A glutamate on a surface helix, with a second glutamate right beside it, gives this site its character: a binder here must deal with concentrated negative charge. The target is a (2Fe-2S) ferredoxin domain-containing protein from Bdellovibrionales, and the binder is an antibody Fv with a heavy and a light chain.

Target sequence: MKKEENPWSKGIVLVCTKCHKSISSKSLHEEGNAGENLKTFLKKSFKESGDLSKIRIVTSSCLDVCIDELQALSYASVDGKTETFTVHPEADREELMQMLRQKIKG

Starting binder: VH: QVQLQESGPGLVQPSQSLSITCTVSGFSLSSKAVHWVRQSPGKGLEWLGVIWAFGITLYNAAFISRLSISKDNSKSQVFFKMNSLQTNDTAIYFCVRGEYGYPYFHYWGQGTLVTVSA VL: DVLMTQTPLSLPVSLGDQASISCRSSQTLQDPLGVNLLEWYLQKPGQSPKLLIYKASNRASGVPDRFSGSGSGTDFTLKISRVEAADLGVYYCFQTTHTTKTFGGGTKLEIK

Predicted structure:
Amino acid sequence: MKKEENPWSKGIVLVCTKCHKSISSKSLHEEGNAGENLKTFLKKSFKESGDLSKIRIVTSSCLDVCIDELQALSYASVDGKTETFTVHPEADREELMQMLRQKIKG
Amino acid sequence: QVQLQESGPGLVQPSQSLSITCTVSGFSLSSKAVHWVRQSPGKGLEWLGVIWAFGITLYNAAFISRLSISKDNSKSQVFFKMNSLQTNDTAIYFCVRGEYGYPYFHYWGQGTLVTVSA
Amino acid sequence: DVLMTQTPLSLPVSLGDQASISCRSSQTLQDPLGVNLLEWYLQKPGQSPKLLIYKASNRASGVPDRFSGSGSGTDFTLKISRVEAADLGVYYCFQTTHTTKTFGGGTKLEIK
């Protein structure tokens, strides 16, 4: 057993792919899984700003935060804090990006 | 029914600060963003900034040095403050809400005219 | 900041004509997933702007189908088939892709 260093310096985001089942297709404008689309959006956004060494975006199975019409995700910082959020997977993307950018400052 | 209403001073002298209160009803500030837009004869429509549900703010780069947006969720009020006003800041100031968190500005206040004059 | 250029500045028409308004941006308006975050608003005198089109081509609720939006990247068009008196006013494009959101300078649709 060997301890490895994280490739991210600030934290990791886990985006639930199972929340899609609880989100009405009428509230979604994009094809495919809402969680996968949100993960792709976040990853590409952080790539464009040069922040992929600070923050990692991955998908996960159920986080046990099931709210109708909302997408669950968690942010786990390297300092040991973990925070879990529910957001609309399409409408709340810009706020979520700005919140995550504030968490990775410094 | 979603409503937004601006309340401002009307007349402001140059170099002074502008304070506008947006009072909202029909939705919660803890779940929806509010944006600020102004309209002037010389510059048309300008987006000024946003305060999001969690209290994060973002400002138009041209205004970031003199603009502050805050809110009180329990009072359903958003506060707009802009320092160092000049005559070219004369405009109608709107608070606006997007649809479902996007800045699809479906809900506009009536606007409040602010005149900057000595 | 993203510069939004609308042409023409003034568009005189007769009622029943087709009208076409152009909006060009200095940078792509596609978000990371390729979605064009470009909106069109109509402002009638004495009124607040009214949303017509979002995501370049989607009509807002209650907007007649004679309004259509098209375009991608940096070039966008609003078309109005069969202009009615209620369509007169100033049209603005608006981008939300970038941090500072910016409006175009406006196009006045008016009677010849």

Numbering runs sequentially along each chain. The two glutamates are target E94 and E95. In the starting design, heavy W52 lies against both and against Q98, and light K101 forms a salt bridge with E94. Everything here is computed, not measured: a structure prediction model supplies the poses, and its rating of the interface, not an assay, settles each outcome.

Problem: Step 1 makes three edits. In CDR-H2, heavy F54->Y alters a residue that lies against M99 and hydrogen-bonds to E95 through its backbone, while heavy I56->S alters another neighbour of M99. In CDR-L1, light L33->H replaces a leucine resting on T40 and F41. What happens?

Solution: A large predicted loss, so the starting design remains the best design so far. The model settles on no reliable pose, leaving the new contacts unreadable. One plausible contributor is I56->S, which puts a small polar group where a greasy one met M99.

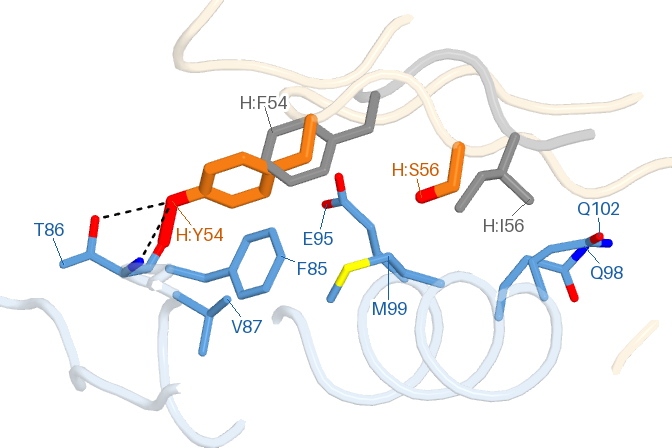
Close-up of heavy F54->Y and I56->S, with old side chains gray, new ones orange and target residues, including E95 and M99, blue. These views use one predicted model apiece and draw its polar contacts as dashes; a bond that most other predictions lack is treated as absent in the text.

Problem: Step 2 edits CDR-H2 alone: heavy W52->F, at the residue against E94, E95 and Q98; heavy F54->R, at the neighbour of E95 and M99; and heavy L58->A, where leucine only grazes E94 and Q98. Does the trio help?

Solution: It brings a predicted gain, and all three edits are carried forward. F52 still covers E94 and E95 but gives up Q98. R54 keeps its backbone hydrogen bond to E95, lies against that residue, and adds a side-chain hydrogen bond to the backbone of T86. A58 just brushes Q98. Arginine's positive charge probably suits this acidic patch, though the edits are not separated.

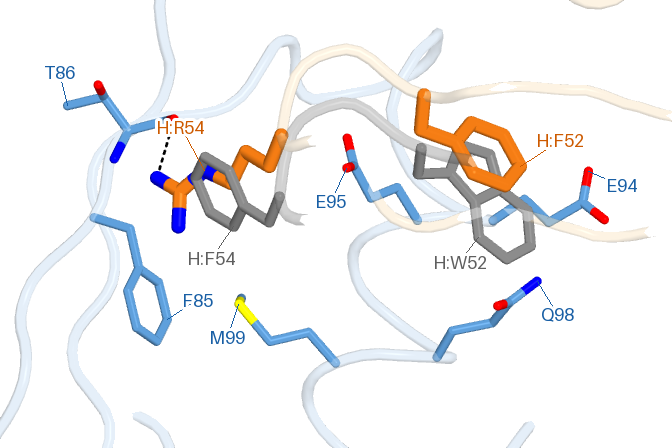
Close-up of heavy F54->R and W52->F, with target residues including T86, E94 and E95.

Problem: Step 3 tries heavy I56->L in CDR-H2, where isoleucine now rests on E95, Q98 and M99. It also makes two CDR-H3 edits, heavy E99->Q and heavy F105->H, at residues with no lasting target contact. Better, worse or neither?

Solution: Neither; this is a predicted tie, and the best design so far is unchanged. L56 keeps all three neighbours and gains a backbone hydrogen bond to E95, while T57 gains one to Q98. Q99 and H105 still touch nothing steadily. Leucine is about as large and greasy as isoleucine, which may be why little changes.

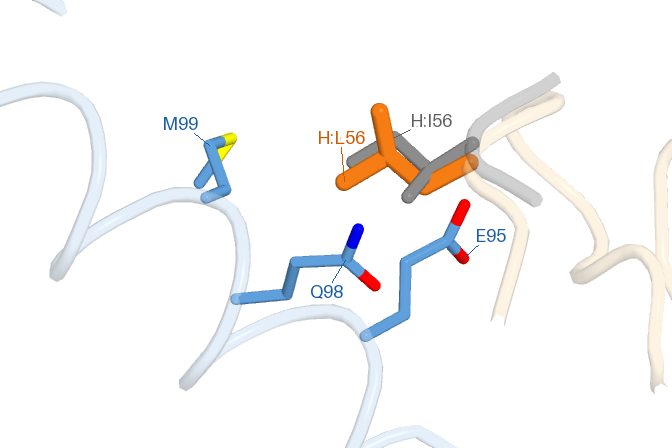
Close-up of heavy I56->L, with target residues E95, Q98 and M99.

Problem: Step 4 combines heavy F52->K, at the ring over E94 and E95, with heavy Y100->Q, at a CDR-H3 tyrosine against K26 and S27. It adds heavy G101->E, where glycine skims A91, and light L33->Q, at the leucine on T40 and F41. How does the set fare?

Solution: Badly: a large predicted loss, with no dependable pose to read. The edits are not carried forward. G101->E may contribute, since it brings negative charge to an already acidic surface, but nothing here isolates it.

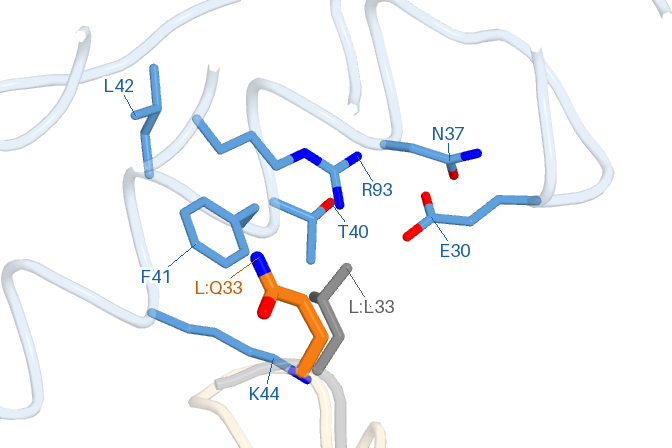
Close-up of light L33->Q, laid onto the earlier design's pose, with target residues including N37, T40 and F41.

Problem: Step 5 makes heavy F52->I at the ring over E94 and E95, heavy Y104->E at a CDR-H3 tyrosine resting on H29, and light L33->F at the leucine on T40 and F41. Can the interface absorb them?

Solution: The model expects not. This is another large predicted loss without a trustworthy pose, and the best design so far stands. Y104->E removes an aromatic ring from beside H29, which may be part of the cost.

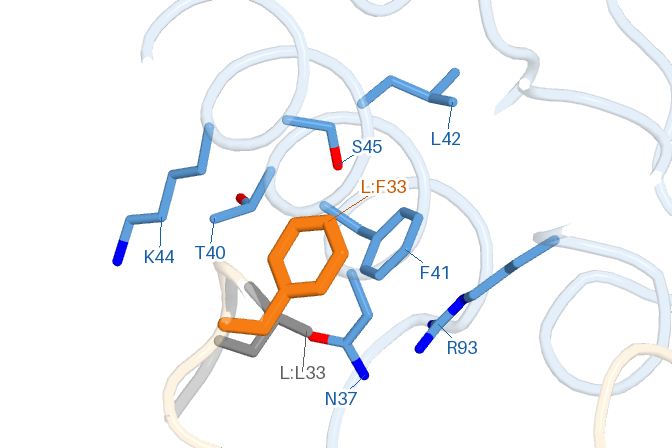
Close-up of light L33->F, laid onto the earlier design's pose, with target residues including N37, T40 and F41.

Problem: Step 6 puts heavy F52->W over E94 and E95, heavy A53->K where alanine only skims E95, heavy I56->L against E95, Q98 and M99, and heavy Y100->P where tyrosine meets K26 and S27. What is the balance?

Solution: Even, a predicted tie, so nothing is carried forward. W52 adds Q98 to its neighbours, K53 forms a salt bridge with D92, and L56 and T57 gain backbone hydrogen bonds to E95 and Q98. P100, however, merely grazes A91. The loss of tyrosine's contacts may offset the gains.

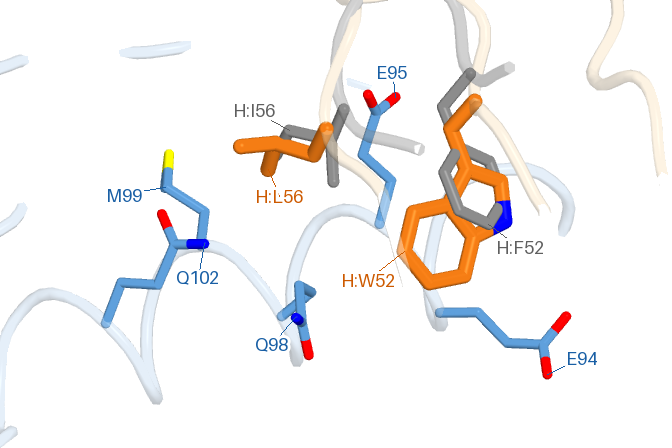
Close-up of heavy I56->L and F52->W, with target residues including E94, E95, Q98 and M99.

Problem: Step 7 edits three neighbours in CDR-H2: heavy F52->W, again over E94 and E95; heavy A53->S, at the alanine near E95; and heavy R54->F, at the arginine that lies against E95 and bonds to the backbone of T86. Which way does it go?

Solution: Down, with a predicted loss, and the best design so far keeps its arginine. W52 again reaches Q98, and S53 has only glancing contact with D92 and E95. F54 retains the backbone hydrogen bond to E95 but loses the link to T86. Giving up a positive charge in an acidic patch is a likely reason, though not an isolated one.

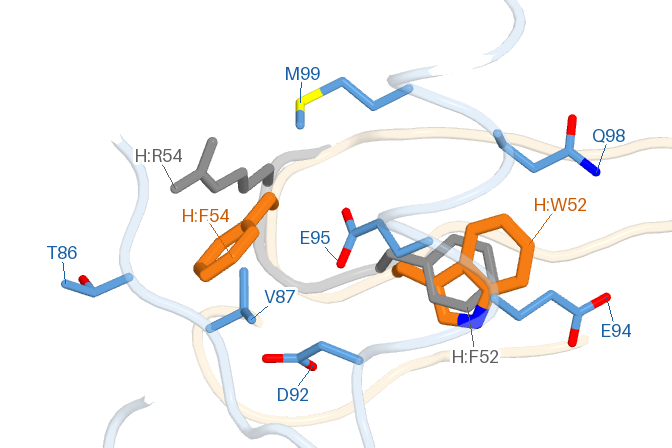
Close-up of heavy R54->F and F52->W, with target residues including T86, D92, E94 and E95.

Problem: Step 8 edits CDR-H3: heavy Y100->D, at the tyrosine by K26 and S27; heavy Y102->W, at a tyrosine against H29, E90 and A91 that also hydrogen-bonds to E90 and the S27 backbone; and heavy Y104->L, at the tyrosine on H29. What follows?

Solution: A predicted loss follows, and the edits are dropped. D100 only brushes A91, while W102 and L104 hold no steady contact. Elsewhere, R54 gains a salt bridge with D92, A58 settles against Q98, and light T99 hydrogen-bonds to Q98. These apparently do not repay the contacts lost from CDR-H3.

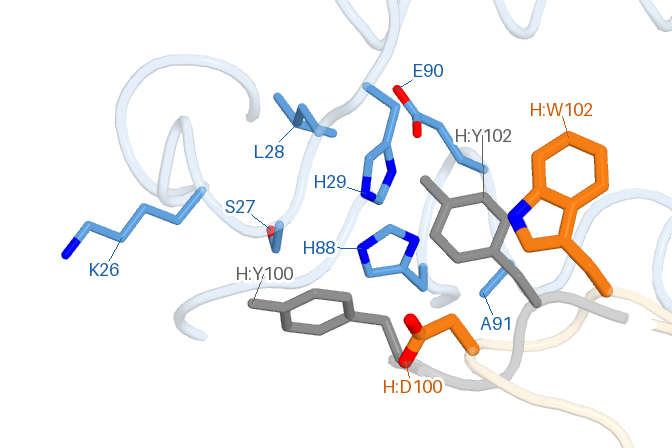
Close-up of heavy Y102->W and Y100->D, with target residues including S27, H29, E90 and A91.

Problem: Step 9 pairs heavy F52->Y, over E94 and E95, with two CDR-H3 edits: heavy Y100->W, beside K26 and S27, and heavy Y104->L, on H29. Does the larger ring at 100 pay?

Solution: Not in this company: the result is a predicted loss, and the best design so far stays put. Y52 adds a hydrogen bond to E94, W100 spreads over H29, H88, E90 and A91, and R54 gains a salt bridge with D92. Against that, L104 makes no steady contact and Y102 leaves H29. The contacts alone do not explain the result.

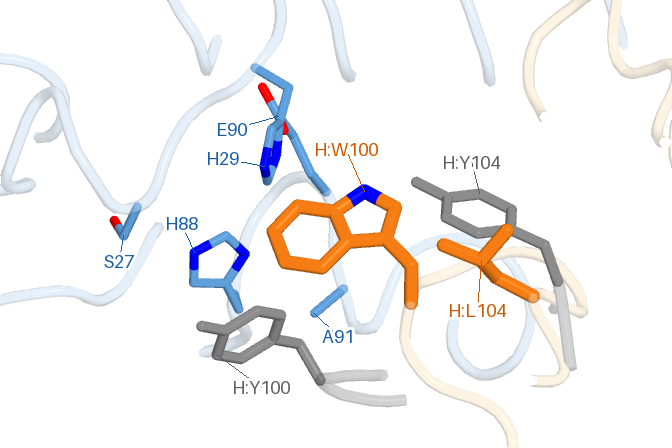
Close-up of heavy Y100->W and Y104->L, with the old binder laid onto the new pose and target residues including H29, H88 and E90.

Problem: Step 10 tries heavy A53->L, near E95; heavy Y102->S, at the tyrosine serving S27, H29, E90 and A91; heavy Y104->F, on H29; and light P32->L, at a CDR-L1 proline against F41, K44, S45 and E48. Is the site forgiving?

Solution: Not by this prediction, which is a large loss with no pose worth reading. None of the edits is kept. Serine at 102 is much smaller than tyrosine and has no ring, so it probably cannot replace those contacts.

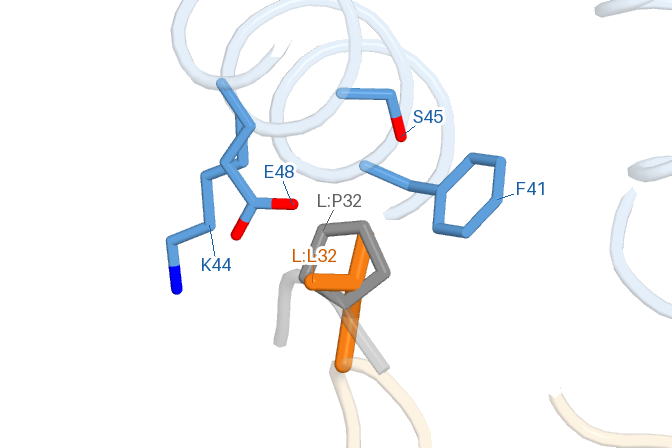
Close-up of light P32->L, with target residues F41, K44, S45 and E48.

Problem: Step 11 makes heavy F52->Y over E94 and E95, heavy I56->R against E95, Q98 and M99, heavy Y102->N at the tyrosine by H29 and E90, and light L33->Y on T40 and F41. What does the model make of it?

Solution: It predicts a large loss and gives no firm pose, so the best design so far is untouched. I56->R may hurt by placing a charged group where a greasy one met M99, though three other edits share the blame.

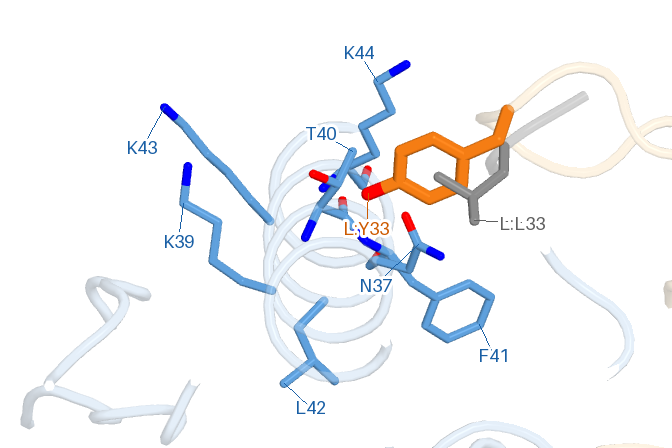
Close-up of light L33->Y, laid onto the earlier design's pose, with target residues including N37, T40 and F41.

Problem: Step 12 stays greasy throughout: heavy F52->L over E94 and E95, heavy G101->L beside A91, and light L33->M on T40 and F41. Is hydrophobic character enough?

Solution: Apparently not; the predicted loss is large, and the pose is again unreliable. The edits are discarded. Leucine at 101 adds bulk where glycine had none, a possible cause, but the contacts cannot confirm it.

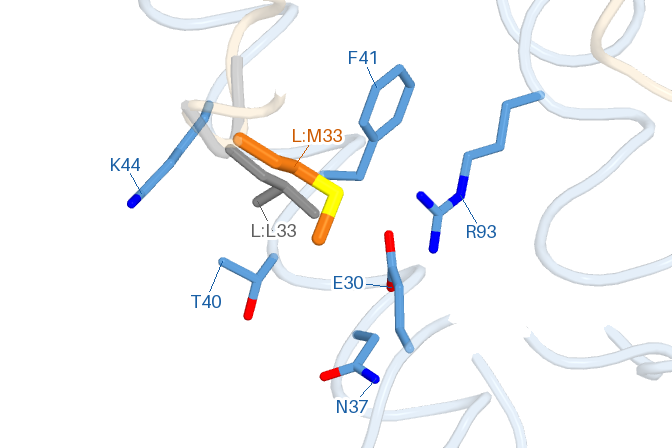
Close-up of light L33->M, laid onto the earlier design's pose, with target residues including E30, N37, T40 and F41.

Problem: Step 13 tests heavy G55->Y, in CDR-H2 near E95; light D31->Y, in CDR-L1 grazing F41; and light Y54->Q, at a framework tyrosine resting on H29. Do two new tyrosines make up for the one removed?

Solution: No, this is a large predicted loss, and the best design so far holds. The pose shifts. Heavy Y55 still only skims E95, light Y31 now lies against F41, and light Q54 touches nothing steadily. Heavy R54 trades the T86 backbone for a salt bridge with D92, and heavy A58 and light T99 gain contact with Q98, but light P32 leaves S45 and light L33 leaves F41. Losing the light-chain ring beside H29 may matter.

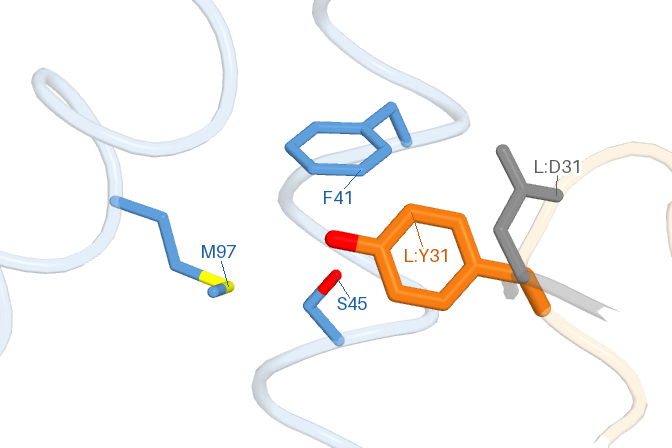
Close-up of light D31->Y, with target residues F41, S45 and M97.

Problem: Step 14 combines heavy F52->Y, over E94 and E95, with light P32->I, against F41, K44, S45 and E48, and light Y54->T, on H29. Does this set fare any better?

Solution: It does not: a large predicted loss, no confident arrangement, and nothing carried forward. Threonine, like glutamine before it, has no aromatic ring to offer H29, which is one possible factor.

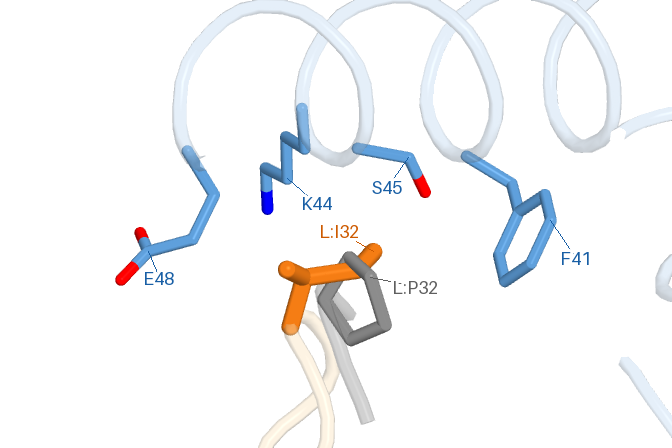
Close-up of light P32->I, with target residues F41, K44, S45 and E48.

Problem: Step 15 makes heavy S31->D in CDR-H1, where serine has no steady contact; heavy A53->K, near E95; light L33->I, on T40 and F41; and light T97->L, a CDR-L3 residue also without steady contact. What is the verdict?

Solution: A predicted gain, and all four edits are carried forward. The pose shifts: K53 forms a salt bridge with D92, I33 moves to E30 and N37, and L97 grazes K44, while D31 still touches nothing steadily. R54 also bridges to D92 but loses the T86 backbone, E99 meets A91, Y100 hydrogen-bonds to E30, and light P32 leaves F41 and S45. Lysine's positive charge near D92 is a likely contributor, though the edits came together.

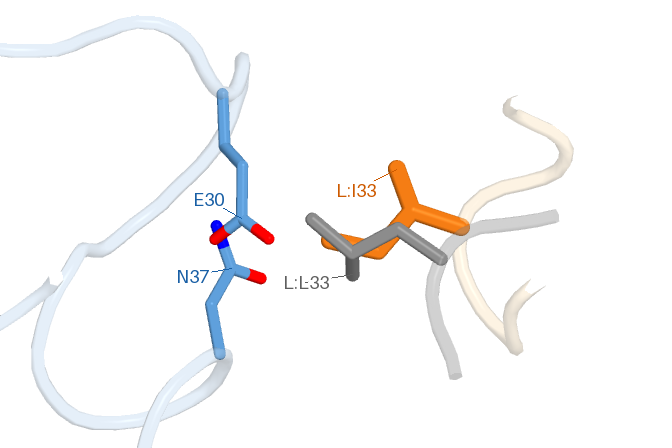
Close-up of light L33->I, with the old binder laid onto the new pose and target residues E30 and N37.

This last design is the best overall, a large predicted gain over the start.

Final binder: VH: QVQLQESGPGLVQPSQSLSITCTVSGFSLSDKAVHWVRQSPGKGLEWLGVIFKRGITAYNAAFISRLSISKDNSKSQVFFKMNSLQTNDTAIYFCVRGEYGYPYFHYWGQGTLVTVSA VL: DVLMTQTPLSLPVSLGDQASISCRSSQTLQDPIGVNLLEWYLQKPGQSPKLLIYKASNRASGVPDRFSGSGSGTDFTLKISRVEAADLGVYYCFQTLHTTKTFGGGTKLEIK

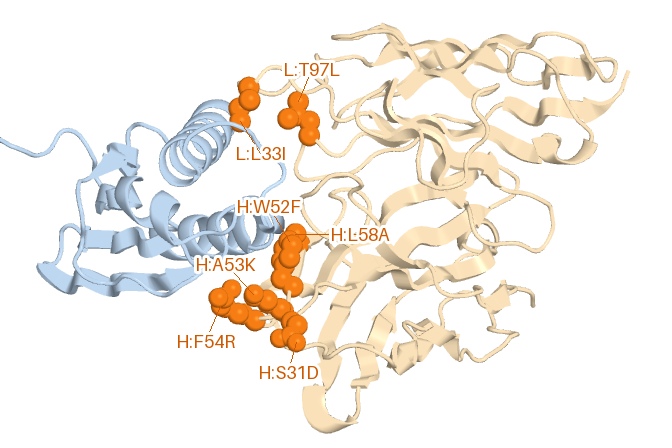
The whole final complex, target pale blue and binder pale orange, with side chains that differ from the start shown as orange spheres.

What does this target want? Above all, the predictions favor positive charge facing its acidic helix. In the final model, heavy K53 pairs with D92, heavy R54 with D92 and E95, and light K101 with E94. Heavy 52 favors an aromatic: phenylalanine is in the final design, and tryptophan manages a tie in one set but a loss in another. Tyrosine there appears only in losing sets, as do lysine, isoleucine and leucine. Heavy 56 favors a greasy branched side chain, isoleucine or leucine, beside M99; serine and arginine come with large losses.

In CDR-H3, tyrosines at 102 and 104 look worth keeping, since every set that replaces either one loses. Position 100 is less clear: proline appears in a tie, but the final tyrosine reaches E30, E90 and R93. On the light chain, keep P32 and Y54, and prefer isoleucine or leucine at 33; histidine, glutamine, phenylalanine, tyrosine and methionine there all appear in large losses.

Be wary of added negative charge near the acidic patch, and of bulk at heavy G55 or G101. Light D31, close to E30 with like charge, remains a possible weak spot. Because edits were always made in groups, these are leanings rather than proven rules for single positions.